The target was a DUF1508 domain-containing protein from Mycobacteroides. Its site combined a strand surface bearing aromatic and charged side chains, the neighbouring loops, and an acidic C-terminal tail.

Target sequence: MSKAKPVPGTVEAFPRKDNDGFAWKWTSPKGNEHFNYGPYPTKAAAAAAGRKFARNFTAKPTHTPPEPEDE

The starting binder was an antibody Fv: VH: QVQLVQSGAEVKKPGSSVKVSCKASGYNFIYFIISWVRQAPGQGLEWMGRIDPKNGETNYAQKFQGRVTITADKSTSTAYMELSSLRSEDTAVYYCAREYRHRGVRNALGYWGQGTTVTVSS VL: QSVLTQPPSASGTPGQRVTISCSGSSSNTDIIQVNWYQQLPGTAPKLLIYDYDKRPRGVPDRFSGSKSGTSASLAISGLQSEDEADYYCAAVLIRELENVFGGGIKLTVL

Backbone model:
Amino acid sequence: MSKAKPVPGTVEAFPRKDNDGFAWKWTSPKGNEHFNYGPYPTKAAAAAAGRKFARNFTAKPTHTPPEPEDE
Amino acid sequence: QVQLVQSGAEVKKPGSSVKVSCKASGYNFIYFIISWVRQAPGQGLEWMGRIDPKNGETNYAQKFQGRVTITADKSTSTAYMELSSLRSEDTAVYYCAREYRHRGVRNALGYWGQGTTVTVSS
Amino acid sequence: QSVLTQPPSASGTPGQRVTISCSGSSSNTDIIQVNWYQQLPGTAPKLLIYDYDKRPRGVPDRFSGSKSGTSASLAISGLQSEDEADYYCAAVLIRELENVFGGGIKLTVL
């Protein structure tokens, strides 16, 4: 038996207005917002992706290289 | 260094179309979103749309939906914006801009092309 | 009808601190990630501040940003004559899959 672990902040999954799947928004405990338009095929998939992002954002970086960024 | 070089100025008649190019260099083209923004004479900035060159996904401002098409050619690292059914109100400077991508923030426009003047007149 | 509202103009004298505002519509809670741009006459815009208060490399620390509720502010300390420009806020309309600019504010340095 497994349970989803809570994440810091708030994840919202919502349907895209263009009707092409689902997106997510994550608001951190400090109030910073992040989002991804996906598209995700279900609201549950979007929510899971948002929670994964929130966990990775608040954790120390792994050895997996990220995509390139500025700075 | 990141550089965006746009095609030259255009003079167009009402009812025609224009396609502006934006050649990117100094970075890996597919990892950064390109947006298009215009500015009519004496007016403010107006966001038109964006493309993710990695997968070709686009989002357009509702005002331009049905008239604007944004594309990207990975092999030439070039983005394009085409605006159809031109009217005099479409006279503006058109900019391409690349996102400033940092720590999951993907909406800021950190690098801008020089702009392309499009004049629509009879 | 602008989703982001900026006053049309502001002014200050050299050395002063000025603050320019950007207000989201109170009826739209899905306006997020405010950025600030400076546009000098005859030039392309330049990113000053992203995600409310973050400064990209190369922007002087006398430019700072802040968030309060659905509003955002840009502060310029040690005002200089070359800061005379148009300033735009911008944000994501997350439900509409769009970005939006405010109307812009002309800053005059007296």

Numbering runs sequentially along each chain rather than by an antibody scheme. All structures and binding outcomes here were computed, not measured. Each candidate was built on the best design so far, the incumbent, and compared with it.

## Light-chain V92L

Light-chain Val92, in CDR-L3, rested against target Phe35. With V92L, predicted affinity was higher than for the starting design, and this candidate became the incumbent. Leucine kept the Phe35 contact, while nearby light-chain Ile94 gained one with target Tyr37. A slightly larger hydrophobic side chain probably fitted this aromatic patch better.

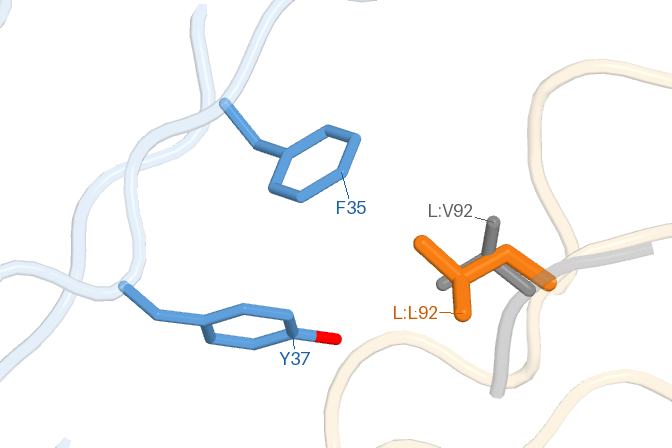
Light-chain V92L beside Phe35 and Tyr37, with the old side chain gray, the new one orange and target residues blue. Throughout, dashed lines are the polar contacts of just the one model drawn; some don't hold up in repeat predictions, and the text doesn't count them.

## Heavy-chain H102K and light-chain Q33V

Heavy-chain His102, in CDR-H3, only grazed target Glu69 and Asp70; light-chain Gln33, in CDR-L1, hydrogen-bonded to target Glu33 and touched Phe35. Together, H102K and Q33V were predicted to impair binding severely. The lysine met target Glu71, and the valine contacted Glu33 and Phe35. Valine cannot reproduce glutamine's side-chain hydrogen bond to the Glu33 backbone, a plausible cost, but neither substitution was tested alone.

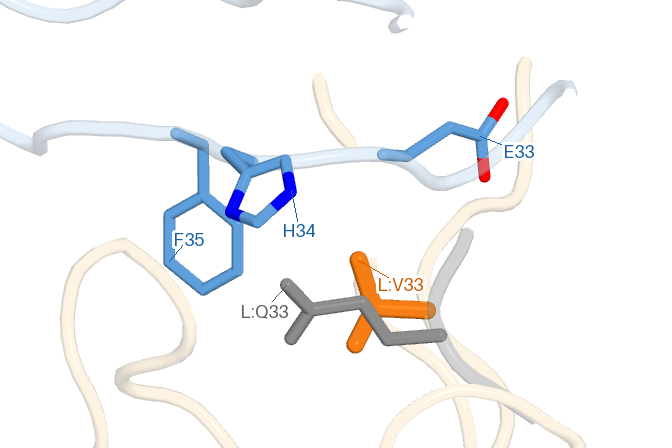
Light-chain Q33V with target Glu33, His34 and Phe35.

## Light-chain I32R and Q33H

These substitutions replaced CDR-L1 neighbours Ile32 and Gln33, both in contact with target Glu33 and Phe35. Once they were made, the binder was expected to grip far more loosely than the incumbent. It could not be placed reliably on the target, so there were no new contacts to explain the loss.

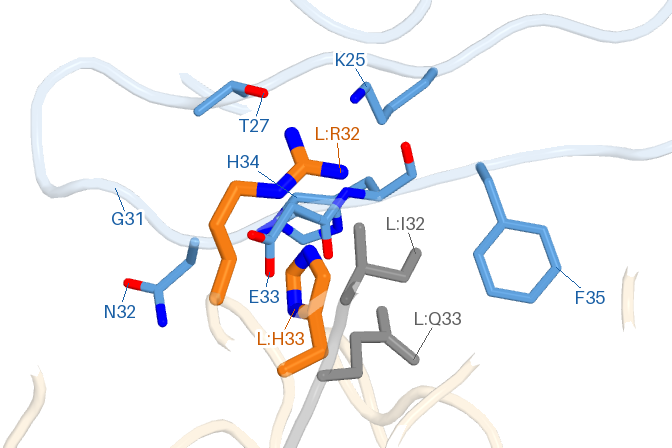
Light-chain I32R and Q33H, overlaid on the incumbent's pose near target Lys25, Glu33 and Phe35.

## Heavy-chain I33P and E57D

Heavy-chain Ile33, in CDR-H1, had no persistent target contact, while Glu57, in CDR-H2, formed a salt bridge with target Arg16. The candidate carrying I33P and E57D was predicted to bind much more tightly, and both substitutions were carried forward. Asp57 kept the salt bridge and added packing against target Pro39; heavy-chain Phe32 and Arg101 also gained contacts with the tail. Pro33 still made no lasting contact. The shorter acid may have fitted better, or proline may have steadied its loop, but their contributions could not be separated.

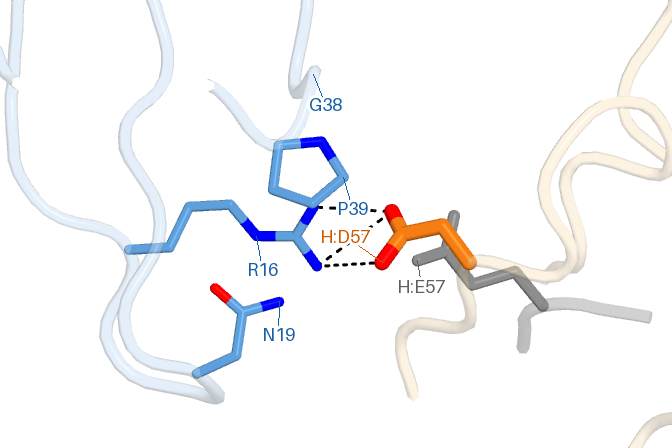
Heavy-chain E57D with target Arg16, Asn19, Gly38 and Pro39.

## Heavy-chain N107M

Heavy-chain Asn107, in CDR-H3, lay against target Phe35. With N107M, computed affinity was lower than the incumbent's. Methionine still touched Phe35, but heavy-chain Arg101 and His102 lost hydrogen bonds to the tail's backbone, suggesting that the longer side chain disturbed the loop.

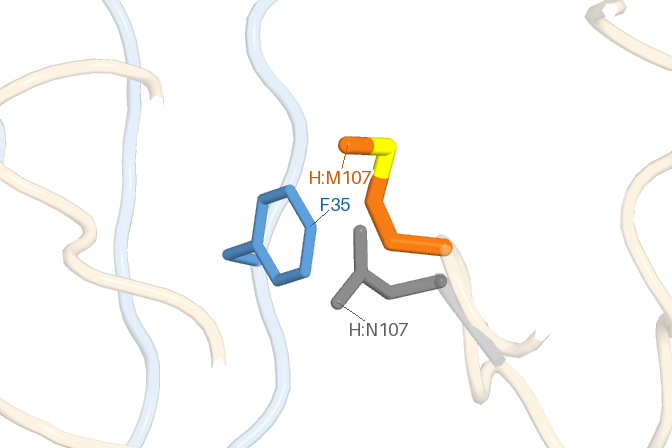
Heavy-chain N107M beside target Phe35.

## Heavy-chain G104E

The backbone of heavy-chain Gly104, in CDR-H3, hydrogen-bonded to target His34 and Glu69. Introducing G104E impaired predicted binding. Glutamate reached target Phe53 and kept the backbone bond to Glu69, but lost the one to His34. Making room for a side chain probably shifted the loop, with repulsion from Glu69 a possible extra penalty.

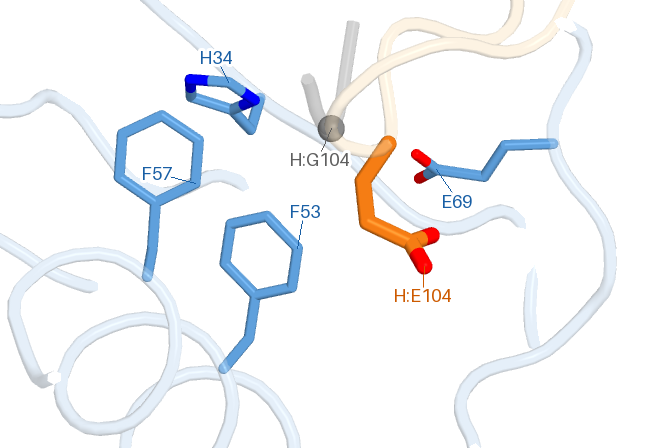
Heavy-chain G104E with target His34, Phe53, Phe57 and Glu69.

## Heavy-chain R106L and light-chain L92V

Heavy-chain Arg106, in CDR-H3, touched target Phe35, and light-chain Leu92 by now touched both Phe35 and Tyr37. With R106L and the reversion L92V, the modelled grip was far looser than the incumbent's. No dependable binding arrangement emerged. Undoing the earlier gain at position 92 probably contributed, but the share due to R106L remained unknown.

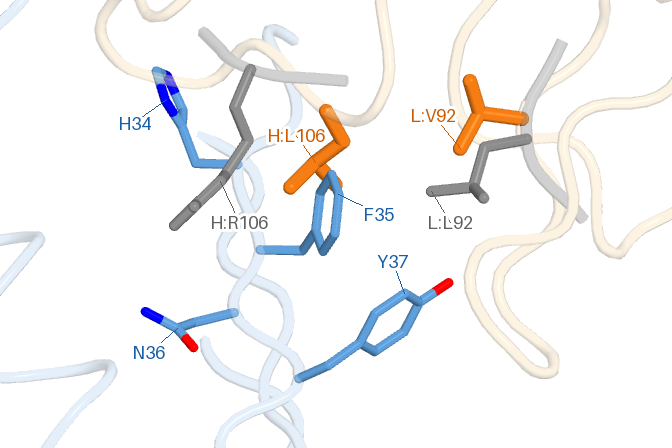
Heavy-chain R106L and light-chain L92V, overlaid on the incumbent's pose beside target His34 through Tyr37.

## Heavy-chain D57W

Heavy-chain Asp57 paired with target Arg16 and sat against Pro39. The D57W candidate was predicted to bind much more weakly than the incumbent. Tryptophan contacted target Asn19 and Pro39, but the added packing apparently could not replace the salt bridge.

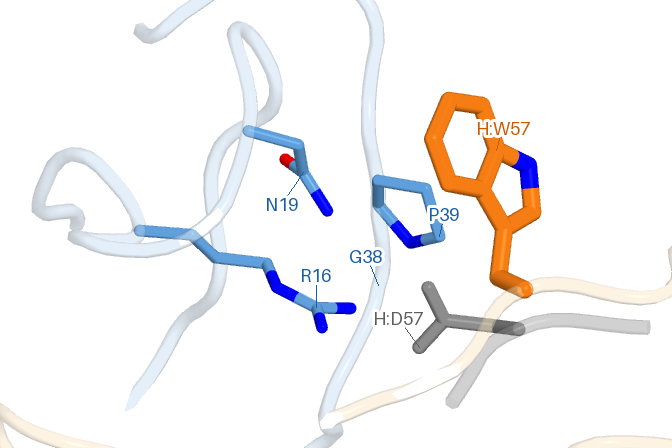
Heavy-chain D57W with target Arg16, Asn19 and Pro39.

## Heavy-chain H102F

In this incumbent, heavy-chain His102 hydrogen-bonded to the backbone of target Asp70 and touched Glu71. Predicted affinity with H102F was similar, so the incumbent stayed. Phenylalanine lay against both residues, its packing perhaps offsetting the lost hydrogen bond.

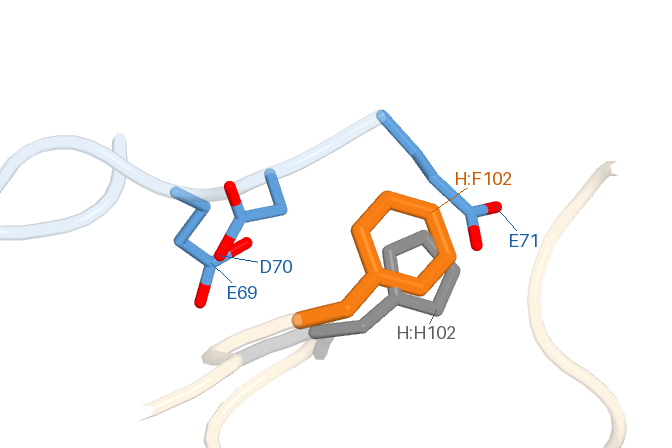
Heavy-chain H102F with target Glu69, Asp70 and Glu71.

## Heavy-chain G104Y

G104Y replaced the CDR-H3 glycine whose backbone bonded to target His34 and Glu69. The substitution was predicted to impair binding. Tyrosine reached target Phe53, Phe57 and Pro65, but those backbone bonds disappeared, along with some neighbouring tail contacts. As with glutamate, new packing seemed to be worth less than the close approach that glycine allowed.

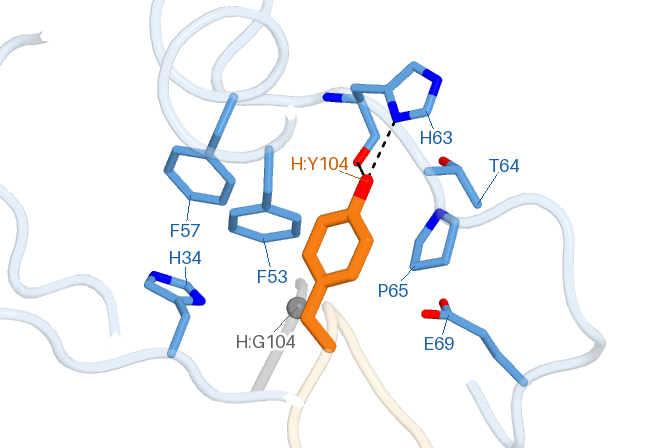
Heavy-chain G104Y with target His34, Phe53, Phe57, Pro65 and Glu69.

## Heavy-chain Y111R and light-chain D51N

Heavy-chain Tyr111, in CDR-H3, packed against and hydrogen-bonded to target Asp70; light-chain Asp51, in CDR-L2, had no stable contact. Once Y111R and D51N were made, the expected grip was looser than the incumbent's. Neither new residue engaged the target consistently, despite arginine's positive charge and the tail's acidity. Losing the tyrosine's contacts was a likely cause, although the pairing left that unproven.

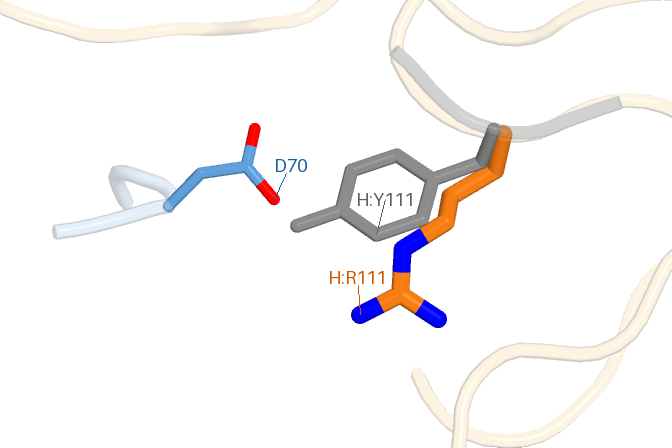
Heavy-chain Y111R beside target Asp70.

## Light-chain L92I

Light-chain Leu92 contacted target Phe35 and Tyr37. The L92I candidate and the incumbent were predicted to bind about equally, and leucine was retained. Isoleucine kept only the Phe35 contact, which suggested that hydrophobic bulk there mattered more than reaching Tyr37.

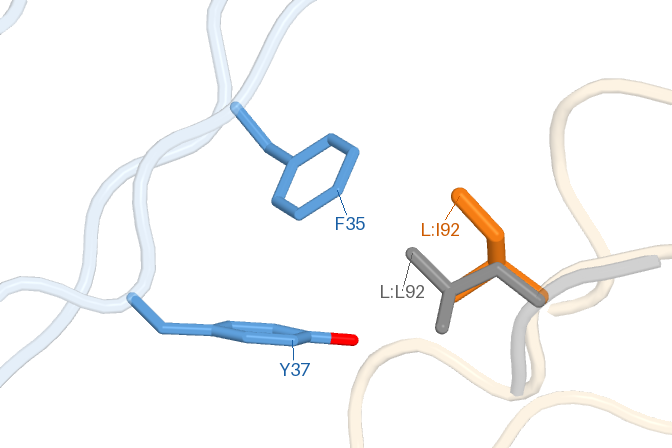
Light-chain L92I with target Phe35 and Tyr37.

## Light-chain L97F

Light-chain Leu97, in CDR-L3, lay against target Arg16, Asp18 and Tyr37. With L97F, computed affinity was similar, and the substitution was not kept. Phenylalanine retained Arg16 and Tyr37 and traded Asp18 for Phe14 and Lys17. The site apparently accommodated a ring without rewarding it.

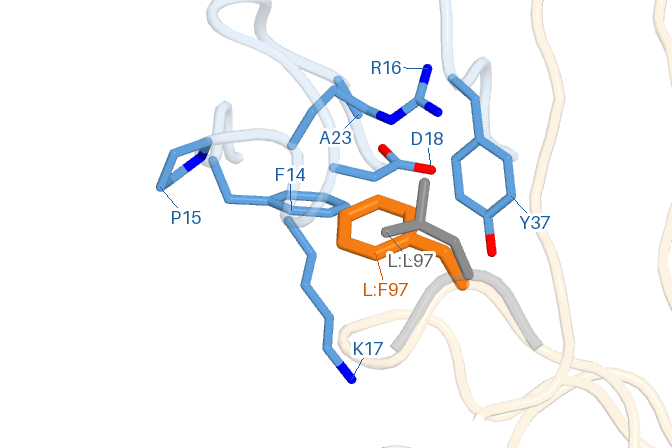
Light-chain L97F with target Phe14, Arg16, Lys17, Asp18 and Tyr37.

## Light-chain E96G

Light-chain Glu96, in CDR-L3, packed against target Lys17 and formed a salt bridge with it. Introducing E96G sharply impaired predicted binding. The complex was too uncertain for its contacts to be read. Glycine removed the charge and may also have made the loop too flexible.

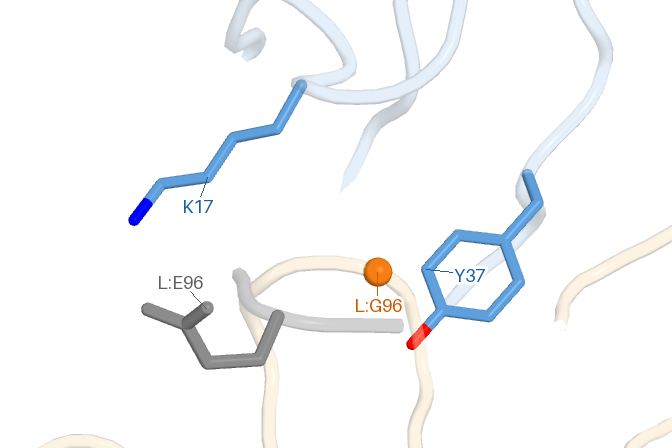
Light-chain E96G, overlaid on the incumbent's pose near target Lys17 and Tyr37.

## Heavy-chain D57Y and H102K

Heavy-chain Asp57 engaged target Arg16 and Pro39, while heavy-chain His102 engaged Asp70 and Glu71. With D57Y and H102K in place, the binder was predicted to hold far more loosely than the incumbent. The new residues kept the packing against Pro39 and Glu71, but the salt bridge and the hydrogen bond to Asp70 were gone. The single substitutions D57W and H102F pointed toward the salt bridge as the costlier loss, though lysine could also have contributed.

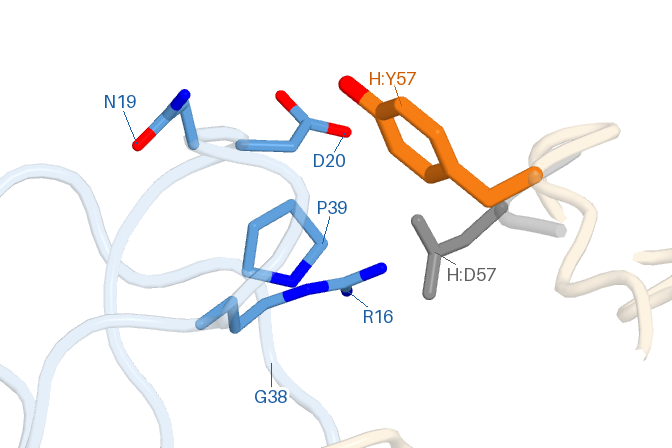
Heavy-chain D57Y with target Arg16, Asn19, Asp20 and Pro39.

## Light-chain R95E

Light-chain Arg95, in CDR-L3, formed a salt bridge with target Glu12 but also sat near the like charge of Lys25. The R95E candidate was predicted to bind much more weakly than the incumbent. It gave no trustworthy pose, but reversing the charge plausibly turned attraction to Glu12 into repulsion.

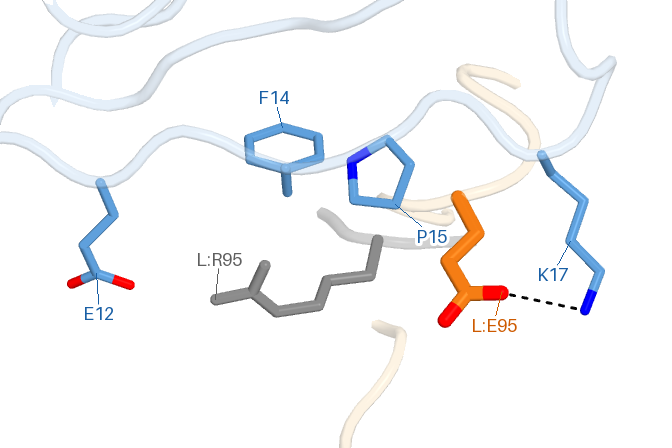
Light-chain R95E with target Glu12, Phe14, Pro15 and Lys17.

## The final design

The best design carried light-chain V92L with heavy-chain I33P and E57D. Its modelled interface was confident, and its predicted binding was far better than at the start.

Final sequence: VH: QVQLVQSGAEVKKPGSSVKVSCKASGYNFIYFPISWVRQAPGQGLEWMGRIDPKNGDTNYAQKFQGRVTITADKSTSTAYMELSSLRSEDTAVYYCAREYRHRGVRNALGYWGQGTTVTVSS VL: QSVLTQPPSASGTPGQRVTISCSGSSSNTDIIQVNWYQQLPGTAPKLLIYDYDKRPRGVPDRFSGSKSGTSASLAISGLQSEDEADYYCAALLIRELENVFGGGIKLTVL

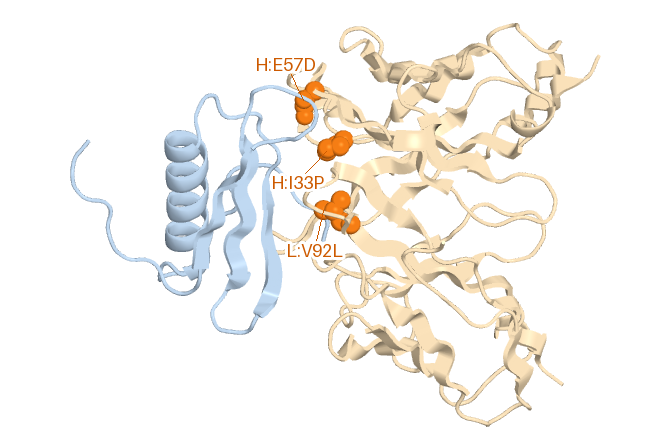
The whole final complex, with the target pale blue, the binder pale orange and side chains that differ from the start as orange spheres.

On the strand surface, the predictions favored hydrophobic cover for target Phe35 and Tyr37: leucine or isoleucine at light-chain position 92 and leucine or phenylalanine at 97, alongside Ile94, which was never varied. Around that patch they favored complementary charges, with light-chain Arg95 facing target Glu12, light-chain Glu96 facing Lys17, and heavy-chain Asp57, introduced together with Pro33, facing Arg16.

In the models, the acidic tail was held mainly by CDR-H3, including the unvaried heavy-chain Arg98, Tyr100 and Arg101. In that loop the predictions favored keeping Gly104, Asn107 and probably Tyr111, and accepted histidine or phenylalanine at 102. Paired substitutions involving light-chain Ile32 or Gln33, or heavy-chain Arg106, fared poorly, which argued for caution there. Above all, the predictions favored leaving the salt bridges around the aromatic patch intact and avoiding extra bulk that came at the expense of backbone hydrogen bonds.